# Designing a nanobody against a RelE/ParE family toxin

The target is a bacterial RelE/ParE family toxin from a type II toxin-antitoxin system. The site combines its N-terminal segment, a short strand and a helical surface of mixed polar and hydrophobic residues.

Target sequence: MMDDQKRVTVAFYRTNLGREPVREWLKALDPADRKIVGDDLQTLEYGWPLGMPLCRAIRSHKGLWEVRSNLSSGRIARVLFCMVGGRMVLLHAFIKKTQKTPDHELNVAAKRMKGEKDD

Starting nanobody (VHH): QVQLQESGGGLVQAGGSLRLSCAASGNIDSIYRYGWYRQAPGKEREFVAGIFSGGTNYADSVKGRFTISRDNAKNTVYLQMNSLKPEDTAVYYCAAPDFVEPTSYWGQGTQVTVSS

Co-folded model of the target and the binder:
């Protein structure tokens, strides 16, 4: 059920087998961290577009964006997404200590993004 | 498990006020958002108001008349409804929407009836 005030709506990338990797990733988080990431995603739904420190464009991959959530442990959760027709499609998520997003993680998200935009 | 229990509905004349309450209990540590929704007879359930750490938001039809708030110590969310109109007549539901389990956390609903 979509709120009148949402700028964009969160959606989950779905594999050919019907799995939603980011949804399962969120489900596996401890309750406190799931709250933090969920709250940050909600902030983007109502405030899109937003910039640092919460969100940034990925310079090397046109159309790819990253949400950065400061977890309770001090680790940073990263959720990569793209925009498709008012939908904020969550492509890939991971946790890293470093500021740089590893190329492997970007490649996974970029492949998934191509599938979403070719539709 | 999360349980949401609404209260405070009733019959009120147009121009009047009501305050709805939603008490949350159970495994509430992962909840980051509460909302109020309503469903009039023969219509689809529609968004009314929401609250999360980034603030509050309202459907255009209730802006300036309704106020959502919460008391974290009591795990209770409120909807103050002022300047009520007959078109506000509906069953009002409290919800805690979650991206992972979007259909899991709804209350039973409370009836609000606004007479002209």
């Amino acid at each position: 059920m979509m709120d009148d005030q949402k700028r964009v709506t969160v959606a989950f990338y779905r594999t050919n087998l019907g799995r939603e990797p980011v949804r399962e990733w969120l489900k596996a988080l401890d309750p406190a961290d799931r709250k933090i990431v969920g709250d940050d995603l909600q902030t983007l739904e109502y405030g899109w577009p937003l910039g640092m420190p919460l969100c940034r464009a990925i310079r090397s991959h046109k159309g790819l964006w990253e949400v950065r959530s400061n977890l309770s442990s001090g680790r940073i959760a990263r959720v990569l997404f793209c925009m498709v027709g008012g939908r904020m499609v969550l492509l890939h998520a991971f946790i890293k200590k470093t500021q740089k997003t590893p190329d492997h993680e970007l490649n996974v998200a970029a492949k998934r993004m191509k599938g979403e935009k070719d539709d | 498990q999360v349980q949401l229990q609404e209260s405070g509905g009733g019959l009120v004349q147009a121009g009047g006020s009501l305050r709805l309450s939603c008490a949350a209990s159970g495994n509430i540590d992962s909840i980051y958002r509460y909302g109020w929704y309503r469903q009039a007879p023969g219509k689809e359930r529609e968004f009314v108001a929401g609250i999360f750490s980034g603030g509050t938001n309202y459907a255009d039809s209730v802006k300036g008349r309704f106020t959502i708030s919460r008391d974290n110590a009591k795990n209770t969310v409120y909807l103050q409804m002022n300047s009520l109109k007959p078109e506000d007549t509906a069953v009002y539901y409290c919800a805690a929407p979650d991206f992972v389990e979007p259909t899991s956390y709804w209350g039973q609903g409370t009836q609000v009836t606004v007479s002209s």

Numbering is sequential along each chain, not by an antibody scheme. Every structure and binding effect described here is a computed prediction, not a measurement. Edits are always in the binder, and each variant is built on and compared with the current lead, initially the starting nanobody.

## CDR1 and CDR3 around the helical surface

What does Y32F/P102R do? Y32 in CDR1 lies against target K35, G38 and D39, while P102 in CDR3 has no lasting contact.

The modelled interface improves, and this variant becomes the lead. The pose shifts: F32 meets target R34, K35, G38 and Q42, and R102 pairs with target E20 despite the nearby positive R14 and R23. Binder R33 gains a salt bridge to target D4. The new charge pairs may help, but neither edit can be credited alone.

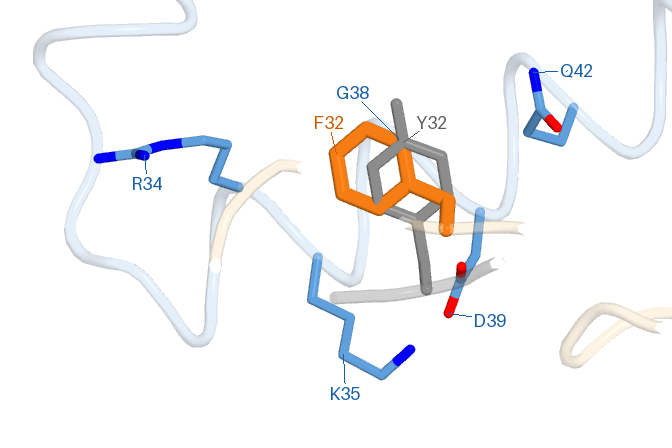
Y32F beside target R34, K35, G38, D39 and Q42, with the old side chain gray, the new one orange and target residues blue. Only one of the repeated predictions is pictured each time, with dashes for its possible hydrogen bonds; the text follows the consensus of the predictions, so the two can differ.

What follows from S30N, where the CDR1 serine hydrogen-bonds to target R34?

The edit is predicted to improve binding and is carried forward. N30 keeps that bond, and framework F47 picks up target Q5. The longer amide may reach the arginine more comfortably, though the contacts do not establish why it helps.

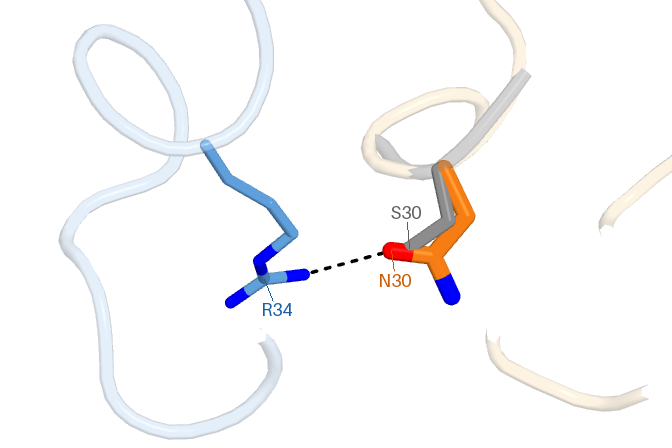
S30N beside target R34.

How does F32P fare, replacing the ring that rests on target R34, K35 and G38?

The modelled interface deteriorates sharply. P32 touches target K35, G38 and D39 but misses R34, and CDR2 loses contacts with target D4 and Q42. Proline probably covers this stretch of helix less well and may also distort the loop.

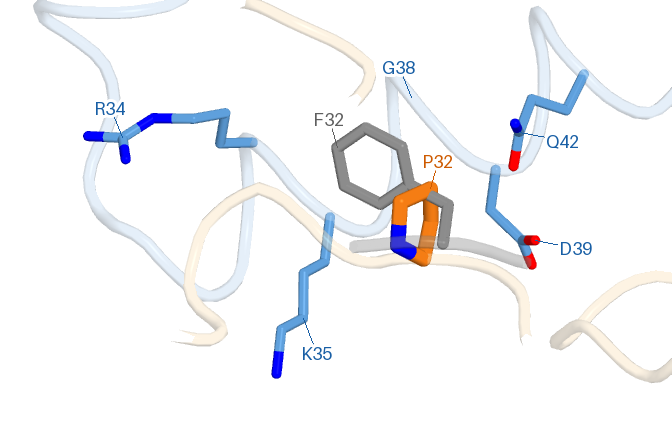
F32P with target R34, K35, G38, D39 and Q42.

## Around the target's N-terminal segment

What happens with S53A/N57L in CDR2? S53 hydrogen-bonds to target D39, and N57 to target Q5 and the backbone of D4.

The pair is predicted to impair binding severely. A53 merely touches D39, and L57 lies against target Q5 and Y46. Neither side chain can hydrogen-bond, a likely cost beside polar partners, although their shares of the loss cannot be separated.

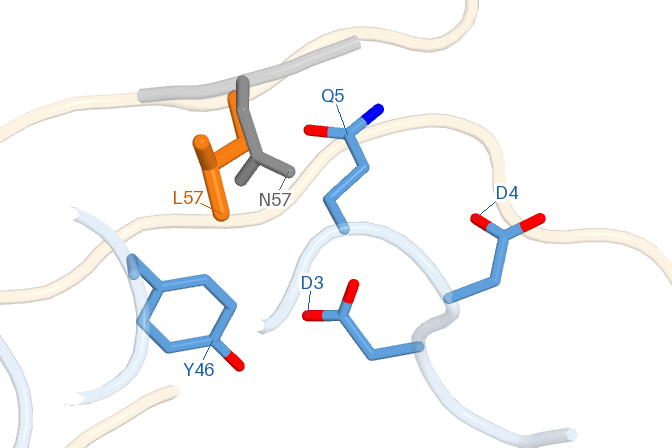
N57L with target D3, D4, Q5 and Y46.

What is the effect of R33Y? This CDR1 arginine forms a salt bridge with target D4 and both hydrogen-bonds to and lies against target Y46.

The modelled interface deteriorates. Y33 contacts target Q42 and Y46 but makes neither polar link, and binder F47 and N57 also lose contacts with D4. The arginine's charge appears to help hold the target's acidic N-terminal segment.

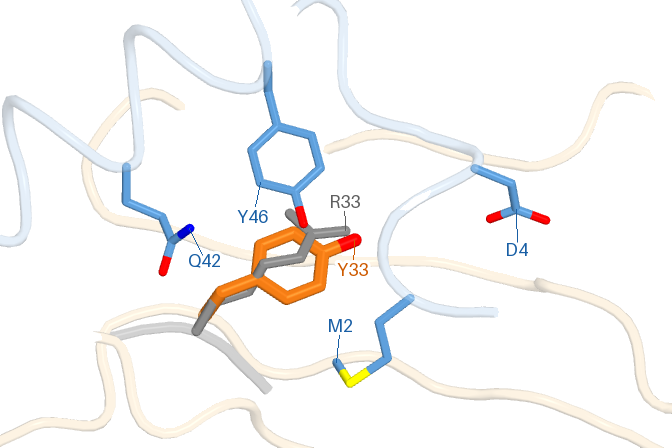
R33Y with target M2, D4, Q42 and Y46.

What comes of P97F, at a CDR3 position with no persistent target contact?

Predicted binding improves, making this the new lead. F97 has no persistent contact either, but binder R102 gains a contact with target V10 and a salt bridge to E45. The benefit may be indirect, with the removal of proline letting CDR3 settle differently.

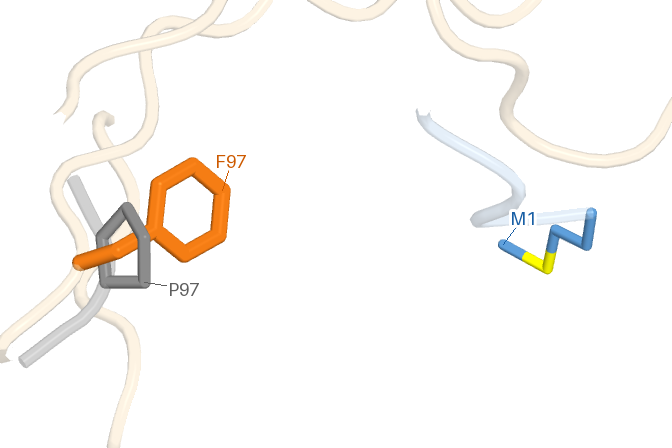
P97F near target M1.

How does R33H compare with the arginine that links target D4 and Y46?

The modelled interface deteriorates greatly. H33 still hydrogen-bonds to Y46 and touches target M2, but the D4 salt bridge disappears, as does binder N57's bond to target Q5. Histidine is shorter and mostly neutral, so both replacements at 33 suggest that contact with Y46 is not enough without a charge reaching D4.

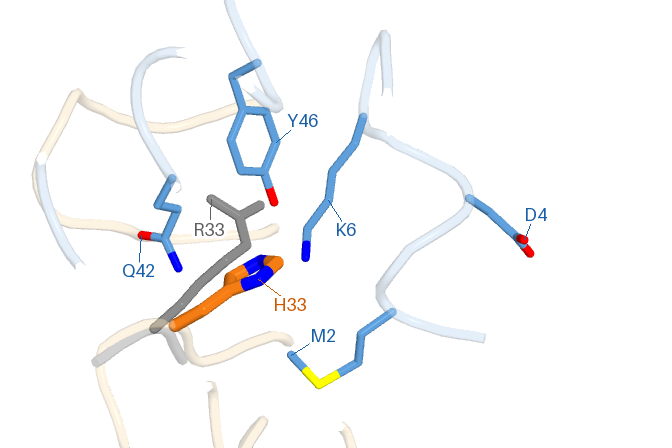
R33H with target M2, D4, K6, Q42 and Y46.

## CDR2 and the CDR3 contact surface

Where does F52Q lead? The CDR2 phenylalanine spreads over target Q42, T43 and Y46.

The edit is predicted to impair binding. Q52 retains only Q42, and binder R70 comes close to the similarly charged target K35. Losing coverage of the helix, particularly the Y46 ring, is a plausible cause.

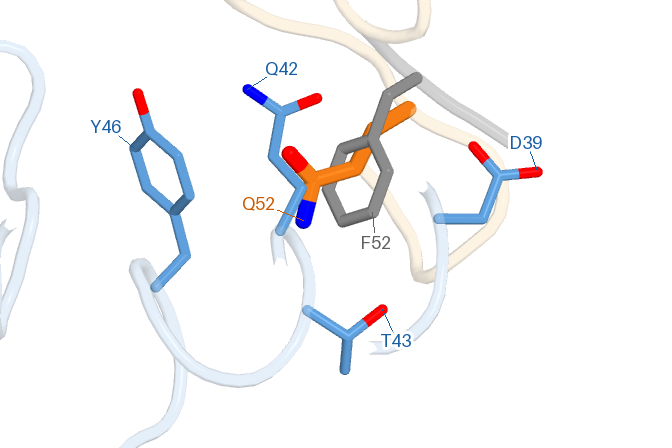
F52Q with target D39, Q42, T43 and Y46.

What does Y58F change, given that this CDR2 residue hydrogen-bonds through its backbone to target Q5?

The modelled interface is essentially unchanged, and the current lead stays. F58 makes the same backbone bond, so the tyrosine hydroxyl seems dispensable.

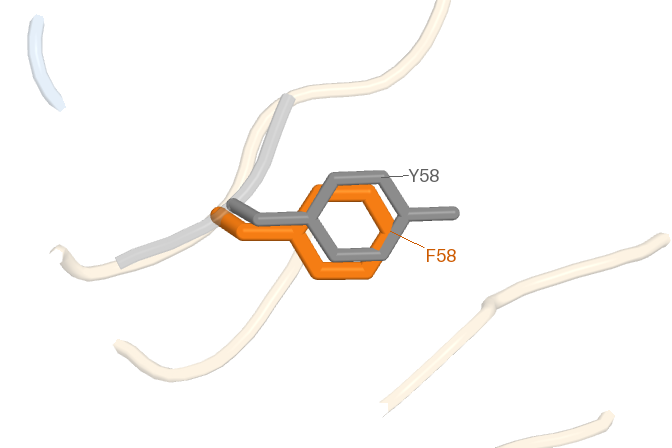
Y58F, with no target residue near enough to be drawn.

What about Y58W/F99P? Y58 supplies that backbone bond, while F99 in CDR3 nestles among target V10, L26, G38, L41 and Q42.

Predicted binding is severely impaired, and the variant has no reliable pose from which to read contacts. Proline would remove a large ring from a mostly hydrophobic patch and constrain CDR3, but the bulkier tryptophan could also contribute.

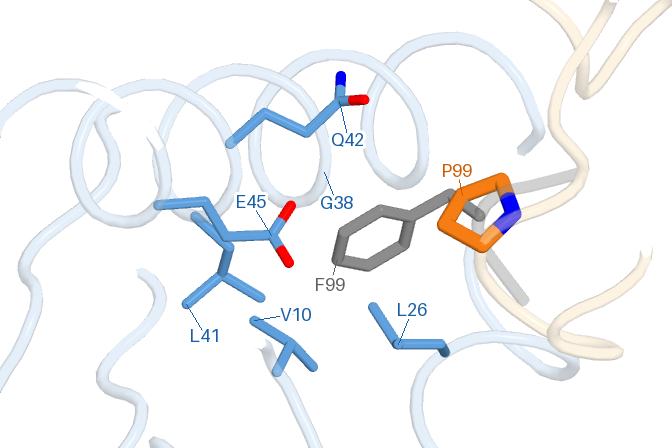
F99P, with the variant overlaid on the lead's pose, beside target V10, L26, G38, L41, Q42 and E45.

What results from F32Y/R102E? F32 covers target R34, K35 and G38. R102 lies on target V10 and F12, hydrogen-bonds to the V10 backbone and pairs with E45, though it sits near the positive K6.

The modelled interface deteriorates markedly. Y32 keeps the ring's contacts and adds a hydrogen bond to the R34 backbone. E102 still touches F12 but gives up V10 and E45 to pair with target R23, which binder E101 releases. The charge reversal is the likelier culprit, though it is not tested alone.

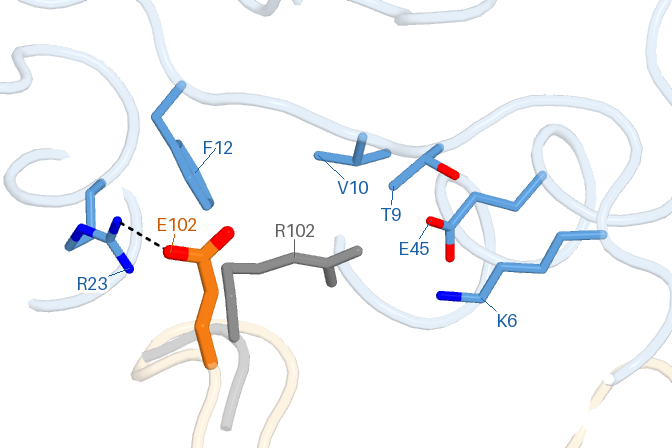
R102E with target K6, T9, V10, F12, R23 and E45.

## CDR2 and CDR3 along the helices

How does F52R/E101S turn out? F52 covers target Q42, T43 and Y46, and E101 in CDR3 forms salt bridges with target R23 and K27.

Predicted binding holds about level, so neither edit is kept. R52 contacts Q42 and Y46, while S101 only grazes R23. Unlike glutamine, arginine still reaches Y46, perhaps standing in for the ring, though the two edits could offset each other.

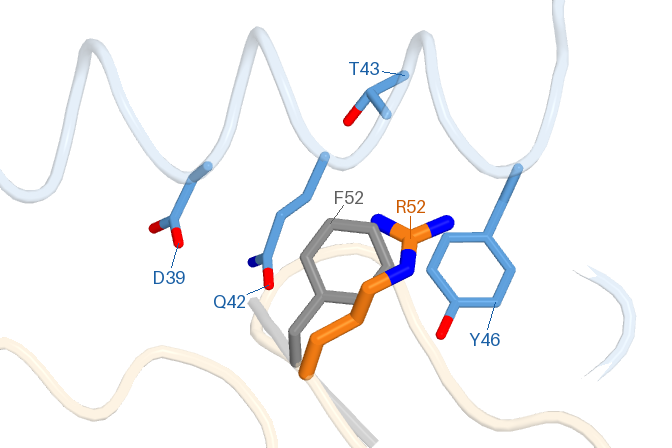
F52R with target D39, Q42, T43 and Y46.

What happens when F99L puts leucine in place of the ring among target V10, L26, G38, L41 and Q42?

The edit is predicted to impair binding greatly. L99 reaches only V10 and L41. Hydrophobic character alone is apparently insufficient, and the patch seems to need the breadth of an aromatic ring.

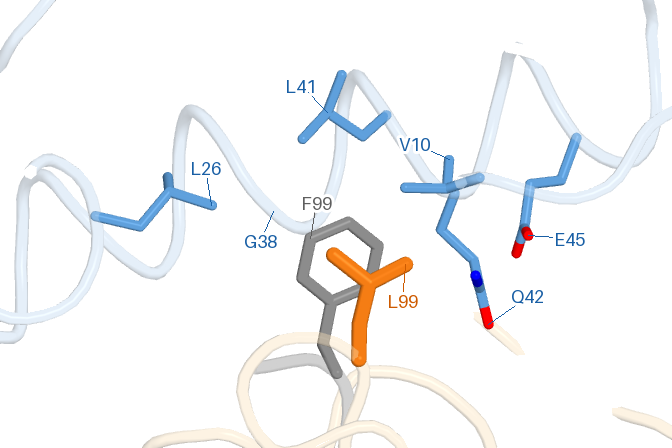
F99L with target V10, L26, G38, L41, Q42 and E45.

What does E101D do, shortening the acid that pairs with target R23 and K27?

The modelled interface is about as good as before, and the lead stands. D101 only brushes those residues, while framework R45 and F47 gain backbone bonds to target M1. The salt bridges may be worth little, as is common when water competes for exposed charges.

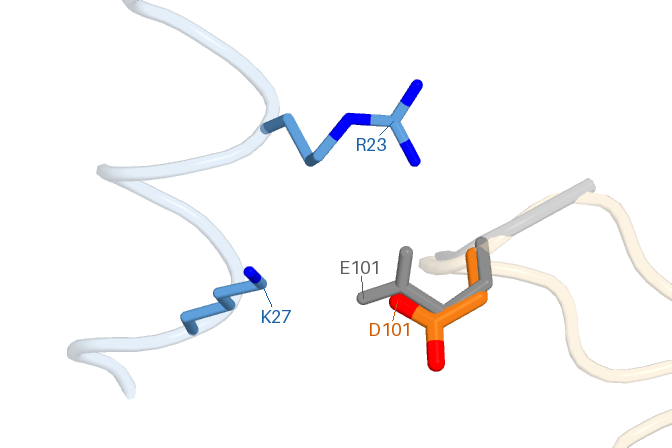
E101D beside target R23 and K27.

How does S53H fare, replacing the serine that hydrogen-bonds to target D39?

Predicted binding scarcely moves, and the edit is not adopted. H53 rests against D39 without the bond, which therefore seems optional. This points toward N57L as the costlier half of S53A/N57L, without proving it.

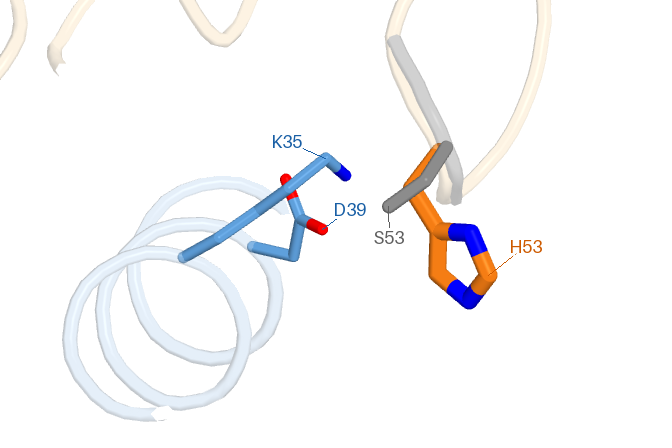
S53H beside target K35 and D39.

What is the effect of E101L, which puts a hydrophobic side chain where glutamate pairs with target R23 and K27?

The modelled interface stays much the same, as does the lead. L101 makes only glancing contact with R23. Together with the serine and aspartate variants, this suggests that the side chain at 101 contributes little.

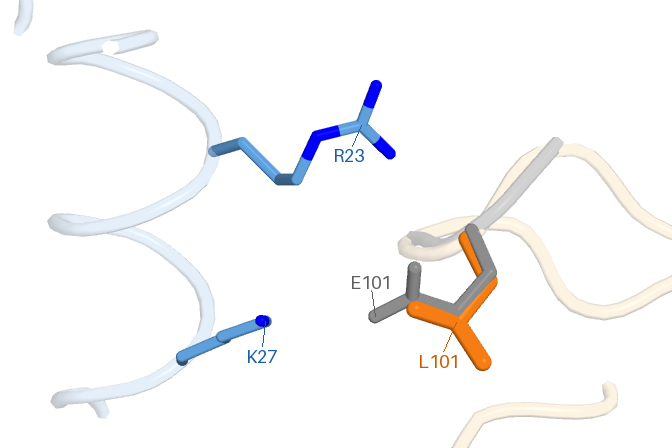
E101L beside target R23 and K27.

## What the target wants from a binder

The best design carries S30N/Y32F/P97F/P102R. Its modelled interface is confidently predicted and far better than that of the starting nanobody.

Final sequence: QVQLQESGGGLVQAGGSLRLSCAASGNIDNIFRYGWYRQAPGKEREFVAGIFSGGTNYADSVKGRFTISRDNAKNTVYLQMNSLKPEDTAVYYCAAFDFVERTSYWGQGTQVTVSS

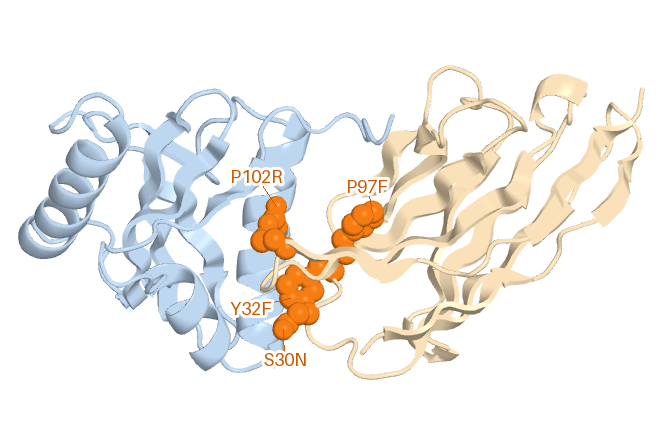
The final complex, with the target pale blue, the binder pale orange and side chains that differ from the start as orange spheres.

The predictions favor a broad aromatic ring at binder position 99, against the patch around target V10, L26 and L41, and arginine at 33, linking target D4 and Y46. They also favor phenylalanine at 32 over target R34 to G38, asparagine at 30 beside R34, and a side chain at 52 large enough to cover Y46. Phenylalanine is preferred to proline at 97, apparently for an indirect reason.

With less certainty, because the evidence comes from paired edits, they favor arginine at 102 toward target V10 and E45, and asparagine at 57 toward D4 and Q5. Position 101 tolerates varied side chains, 53 accepts histidine and 58 accepts phenylalanine.

The predictions argue against shrinking F99, removing the charge of R33, placing proline at 32 or glutamine at 52, and probably against an acid at 102 or a hydrophobic residue at 57.